The target was an adenylate/guanylate cyclase domain-containing protein from Rhizobium leguminosarum.

Target sequence: MDIYFAAVFTDLVRHSTVWNRVSRDSVTTTIAEYRYLSQTLASQYGRRHENFTGDGHLYLFESADVAVHFSLKLIAYWKQRRRHLMSDPAHDLPIRVGCHFGECSRMRDDDAWIGRALNIAKRVESCADPDTLLVTQTVLDLIDLPVYLFQEVDVFELKGDYLPRRHL

Starting binder: MIKIFRASIGAEAKSLEEAIKKVKKFLDAFGVKLDVKSMNISEVIFEMPDGTEMHAEVKRREENGKPVYSLNVLVN

Co-folded model of the target and the binder:
């Protein structure tokens, strides 16, 4: 059964210089705080699906407006929360977020979703700077609210399994 | 080909005060109350009811000889 969702991928961004100096216990604590905050907020926004990936999440929402609002609020909340968790700014662990709206297919076991929309959302997320939400044109076209600002930053060509060169 | 956009909460207006009002009015309609904690020519800091701060970048440009202020929330 296929259902349309706003797919949101989040990822905890590891800066190589900072990450190498942070203890494993501090990293584990920070990830747990992110997970708690993220899951609580997503539940408040009515997410339909959640999957923790170890260093981020997949969330599915029925509305692009809700997904964008959730994503921006999560970035803001996590930015403030993690500053209180880390006594040294070098231990900062920001998130990046990508969102796409499209048709997703439920796998037979009901615990997993698949589809091109999820692949697009994940690739979009991988191109985001720290503390940034990137969305596709599809999401932008579905937003009814005039208070969001959108700045075109990239164009992807979806061929095969390789990523575009945006990361250069 | 899929175009990718950076998304933020924000507004543009002929004055910073008007841009702030637009952002507050919009979010108030969704039950999100923001108070201005501080403001200057480059930054506005909002405070949410739970004490969370939201930082916004102020930019100014001219269009047809008139100022346009851009207020962009969640800018790092």
């Amino acid at each position: 059964m296929d259902i349309y969702f706003a797919a949101v991928f989040t990822d905890l961004v590891r800066h190589s210089t900072v990450w190498n100096r942070v203890s494993r216990d501090s990293v584990t604590t920070t990830i747990a705080e992110y997970r708690y905050l993220s899951q609580t907020l997503a539940s408040q926004y009515g997410r339909r699906h959640e999957n923790f990936t170890g260093d981020g999440h997949l969330y599915l929402f029925e509305s692009a407006d809700v997904a964008v609002h959730f994503s921006l609020k999560l970035i803001a909340y996590w930015k403030q929360r993690r500053r209180h968790l880390m006594s040294d700014p070098a231990h900062d662990l920001p998130i990046r977020v990508g969102c796409h709206f499209g048709e997703c297919s439920r796998m037979r076991d009901d615990d997993a979703w698949i589809g091109r929309a999820l692949n697009i959302a994940k690739r979009v997320e991988s191109c985001a700077d720290p503390d940034t939400l990137l969305v596709t044109q599809t999401v932008l076209d579905l937003i009814d609210l005039p208070v969001y600002l959108f700045q075109e930053v990239d164009v992807f060509e979806l061929k095969g399994d390789y990523l575009p060169r945006r990361h250069l | 080909m899929i175009k990718i956009f950076r998304a933020s909460i924000g507004a543009e207006a002929k004055s910073l005060e008007e841009a702030i009002k637009k952002v507050k009015k919009f979010l108030d309609a969704f039950g999100v109350k923001l108070d201005v904690k501080s403001m200057n020519i480059s930054e506005v800091i909002f405070e949410m009811p739970d004490g969370t701060e939201m930082h916004a970048e102020v930019k100014r440009r001219e269009e047809n000889g008139k100022p346009v202020y851009s207020l962009n929330v969640l800018v790092n």

All structures and binding effects here were predicted by a model, and experiments might show otherwise.

The first round tried A19F in the binder's helix, where alanine had no lasting target contact. The variant was a far better predicted binder and became the baseline. F19 also stayed clear of the target, but binder G10 moved its backbone hydrogen bond from target V147 to Y148, and binder A11 and F26 gained contacts with target V147 and H69, respectively. The larger ring may have filled space within the binder and repositioned its binding face.

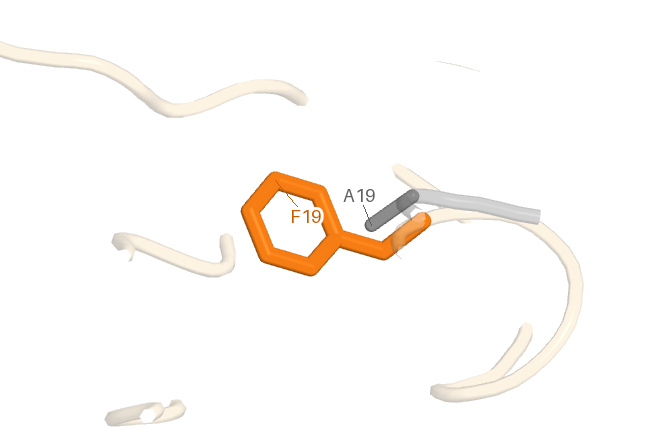
A19F in superimposed binders, with the old side chain gray, the new one orange and no target residues (blue in the close-ups) near enough to draw. The close-ups each come from a single predicted structure, whose polar contacts are dashed; a bond that most other predictions lack is treated as absent in the text.

Next came K24E, at another helix position without a regular target partner. This made a far poorer predicted binder, for which no reliable placement emerged. Contacts did not explain this, though the charge reversal may have disturbed the binder's fold.

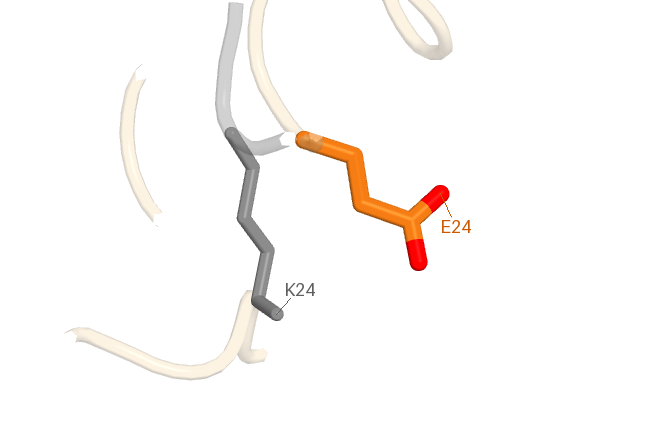
K24E overlaid on the baseline pose, with no target residues near enough to draw.

N72D altered a residue in the binder's fifth strand that hydrogen-bonded to target K79. Predicted binding was about the same, and the baseline stayed. Aspartate formed a salt bridge with K79, perhaps worth little more than the hydrogen bond it replaced.

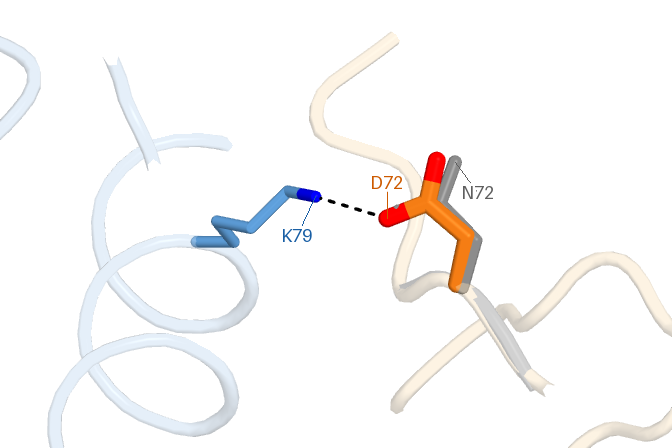
N72D beside target K79.

In A11G+E53I, the first-strand alanine had rested against target V147, while the fourth-strand glutamate had hydrogen bonds to target Q80 and H84 involving backbone atoms. The pair gave a much poorer predicted binder. G11 only grazed target L149, I53 only grazed Q80, and binder F26 lost target H69 and L72. Either a more flexible strand or the lost polar contacts could have been responsible.

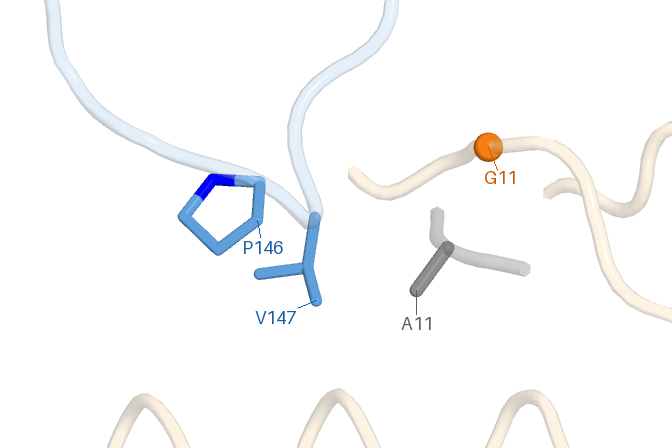
A11G with target P146 and V147.

I9M+F26I changed two binder residues that leaned on target L72, with F26 also reaching H69 and V147. The result was a far poorer predicted binder. M9 made only glancing contacts, I26 kept just V147, and binder I2 and I4 lost backbone bonds to target F156 and D154. The original shapes probably fitted this hydrophobic patch better, though neither swap was tested alone.

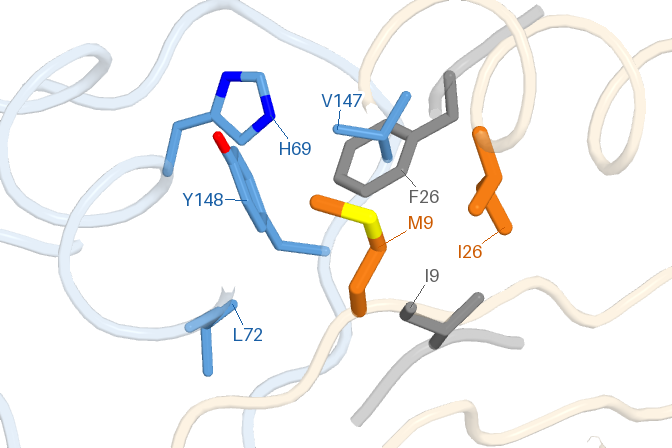
I9M+F26I in superimposed binders, with target H69, L72, V147 and Y148.

The following round, F5Q+R6F, fell in the middle of the binder's first strand. F5 had lain against target Q137, L140 and F150 to E152, and R6 against T132 and V153, while their backbones bonded to V135 and Q151, respectively. The variant was a much poorer predicted binder and could not be placed with confidence. Losing the ring at 5, the long polar side chain at 6, or both may have undermined the strand pairing.

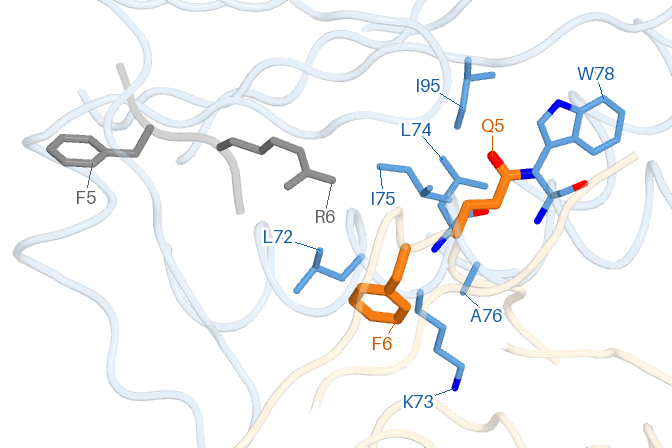
F5Q+R6F overlaid on the baseline pose, with target residues including L72, K73, A76 and W78.

I2P+F5Y involved the same phenylalanine and an isoleucine that touched target I120, T136, F156 and L158, with a backbone bond to F156. This was a comparable predicted binder and was not kept. Y5 preserved the ring's contacts and added a hydrogen bond to target Q137. P2, lacking a backbone NH, lost the F156 bond and touched only T136. A gain may have offset a loss, or the strand's tip may have mattered little.

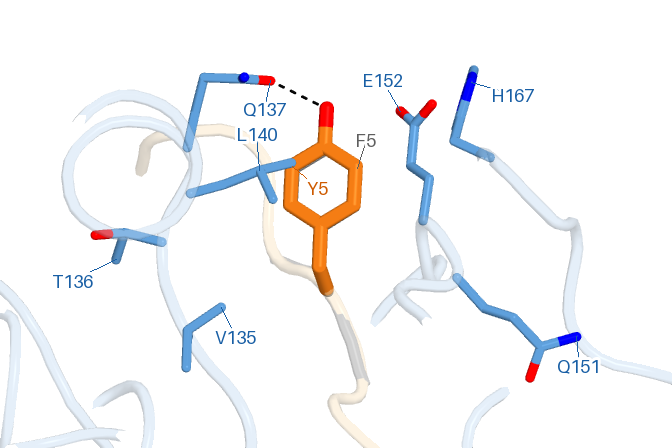
F5Y among target V135, Q137, L140, Q151 and E152.

M1K+L74N changed loop residues near both ends of the binder: M1 had rested on target V155 and E157, and L74 had brushed K79 and R83. Together they made a far poorer predicted binder. K1 kept only V155, N74 had no regular partner, and binder G10's backbone bond slipped back to target V147. Removing hydrophobic side chains may have loosened the fit, but their effects could not be separated.

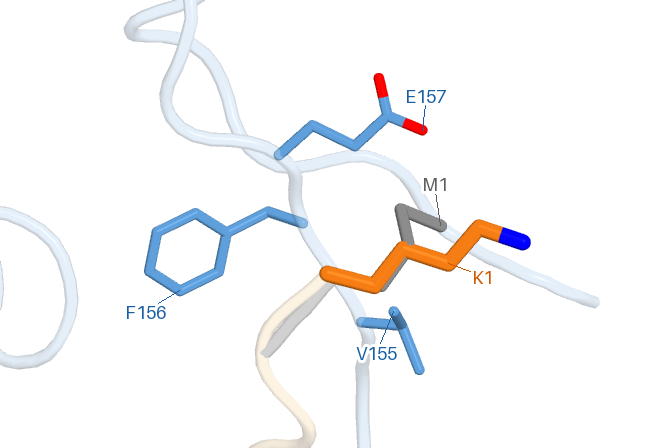
M1K with target V155, F156 and E157.

In E12R+M39P, neither the first-strand glutamate nor the loop methionine had touched the target consistently. A better predicted binder resulted, and it became the baseline. The new residues also made no lasting contact. However, binder F26 moved its backbone-mediated bond from target H69 to K73, binder D28 gained a salt bridge with K73, and binder V75 reached target M86, while binder A11 and F26 left V147. A changed surface charge or a stiffer loop may have shifted how the binder sat.

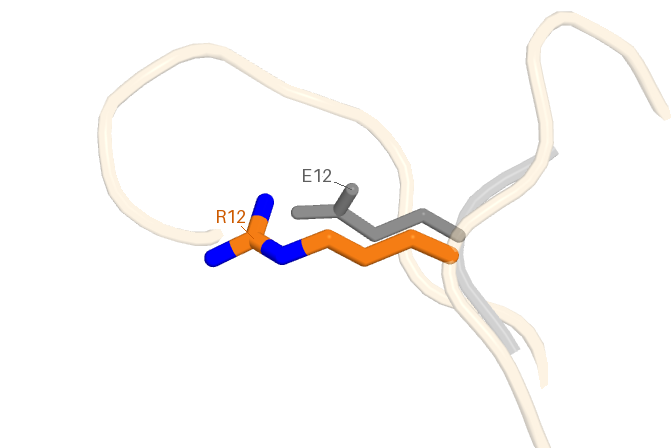
E12R, with no target residues near enough to draw.

T52M replaced a threonine in the binder's fourth strand that hydrogen-bonded to target Q80 and lay against H84. It proved a far poorer predicted binder. Methionine merely skimmed Q80, and binder F26 lost target L72 and its bond to K73. A short side chain with a hydroxyl probably suited this polar part of the target helix better than a long, nonpolar one.

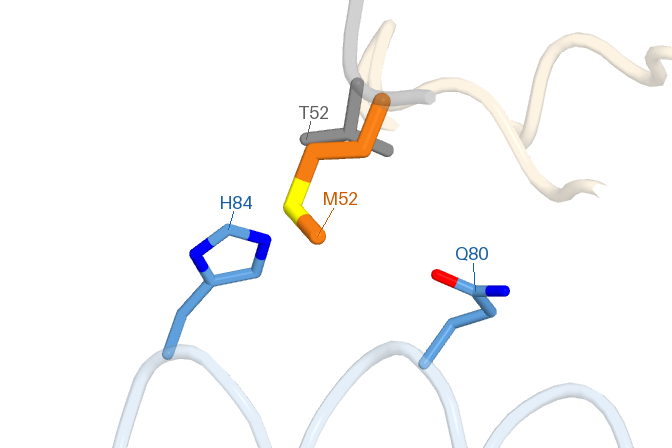
T52M with target Q80 and H84.

E53Y+Y69N altered binder strand residues with only light contacts, E53 with target Q80 and H84, and Y69 with L149. The variant was a much poorer predicted binder, with no trustworthy bound arrangement. Such faint contacts did not account for this, so one or both residues may have supported the binder's own sheet.

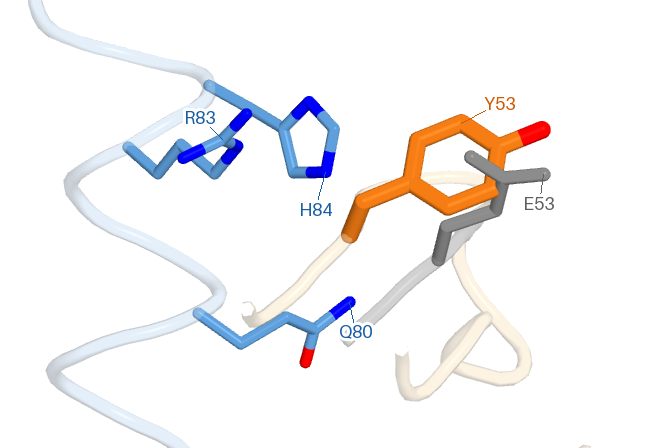
E53Y overlaid on the baseline pose, with target Q80, R83 and H84.

Then came D28G+S70K. The binder's loop aspartate had a salt bridge with target K73 and a hydrogen bond to Y77, while the fifth-strand serine just brushed L149. Predicted binding hardly changed, and the baseline stood. G28 lost both interactions and K70 still grazed L149, suggesting that D28's bonds were dispensable unless the lysine compensated.

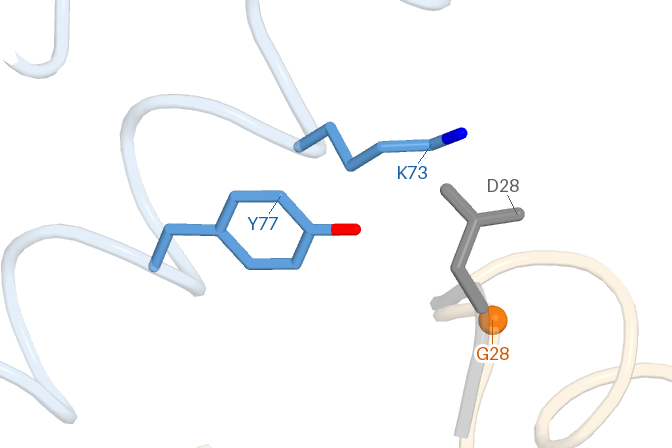
D28G with target K73 and Y77.

N72K returned to the binder asparagine that hydrogen-bonded to target K79. It was neither a better nor a poorer predicted binder and was not adopted. Lysine only brushed K79. With neutral, negative and positive side chains faring alike, this contact probably contributed little.

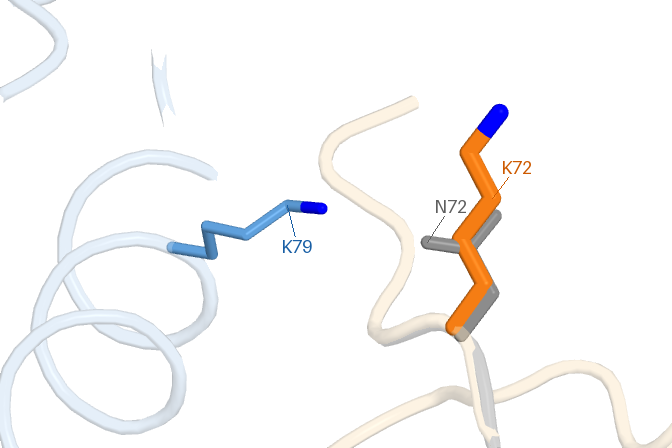
N72K beside target K79.

F5Y+R61E changed the binder's ring lying against target Q137, L140, Q151 and E152, along with a fourth-strand arginine that grazed L149. The pair was an equivalent predicted binder, leaving the baseline in place. Y5 again hydrogen-bonded to Q137 and also reached target F150, while E61 had no regular contact. Tyrosine thus seemed tolerated, with no clear benefit from its hydroxyl.

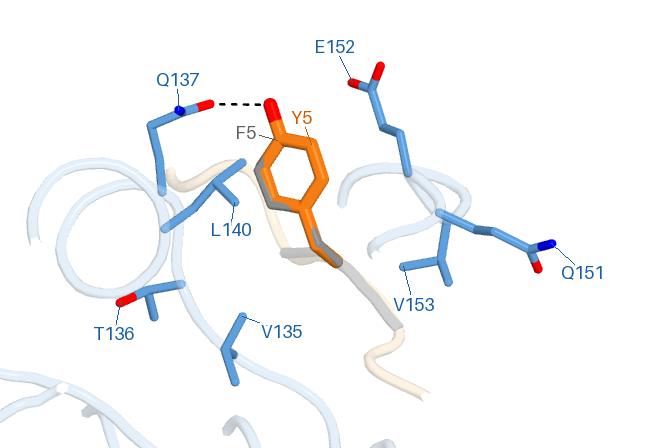
F5Y among target Q137, L140, Q151, E152 and V153.

M54N replaced a methionine in the binder's fourth strand that nestled against target A76, Y77 and Q80. The outcome was a far poorer predicted binder. Asparagine reached only Q80, and binder I9 and F26 both lost target L72. The shorter, polar side chain likely left a hydrophobic stretch of the target helix uncovered.

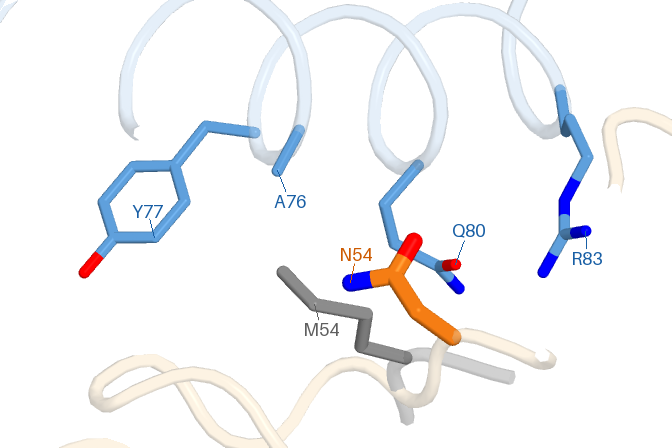
M54N with target A76, Y77, Q80 and R83.

The best design overall carried E12R+A19F+M39P and was a far better predicted binder than the start, with a confidently modelled interface.

Final binder: MIKIFRASIGARAKSLEEFIKKVKKFLDAFGVKLDVKSPNISEVIFEMPDGTEMHAEVKRREENGKPVYSLNVLVN

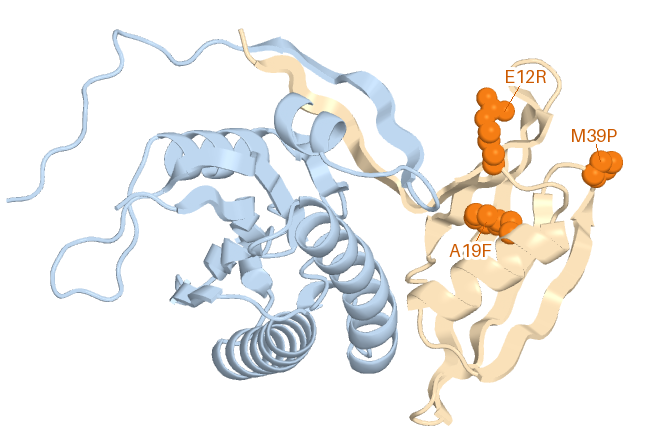
The final complex, with the target pale blue, the binder pale orange and the side chains that differ from the start as orange spheres.

The predictions favored a binder whose first strand paired with target L133 to Q137 and Y148 to F156. Along it, binder I4 covered target V124, L134 and F156, and position 5 accepted phenylalanine or tyrosine against target L140. On the target helix, they favored hydrophobic I9 and F26 against target L72, a long nonpolar M54 against target A76 and Y77, and a small polar T52 at target Q80. Support for binder positions 5, 9 and 26 came only from paired swaps.

Extra polar bonds to target K79 or Q137 brought no clear predicted gain. The gains came from binder positions without direct contact: F19, and R12 together with P39. The predictions argued against methionine at binder position 52, asparagine at 54, glutamate at 24, and paired swaps that removed the ring at 5 or 26.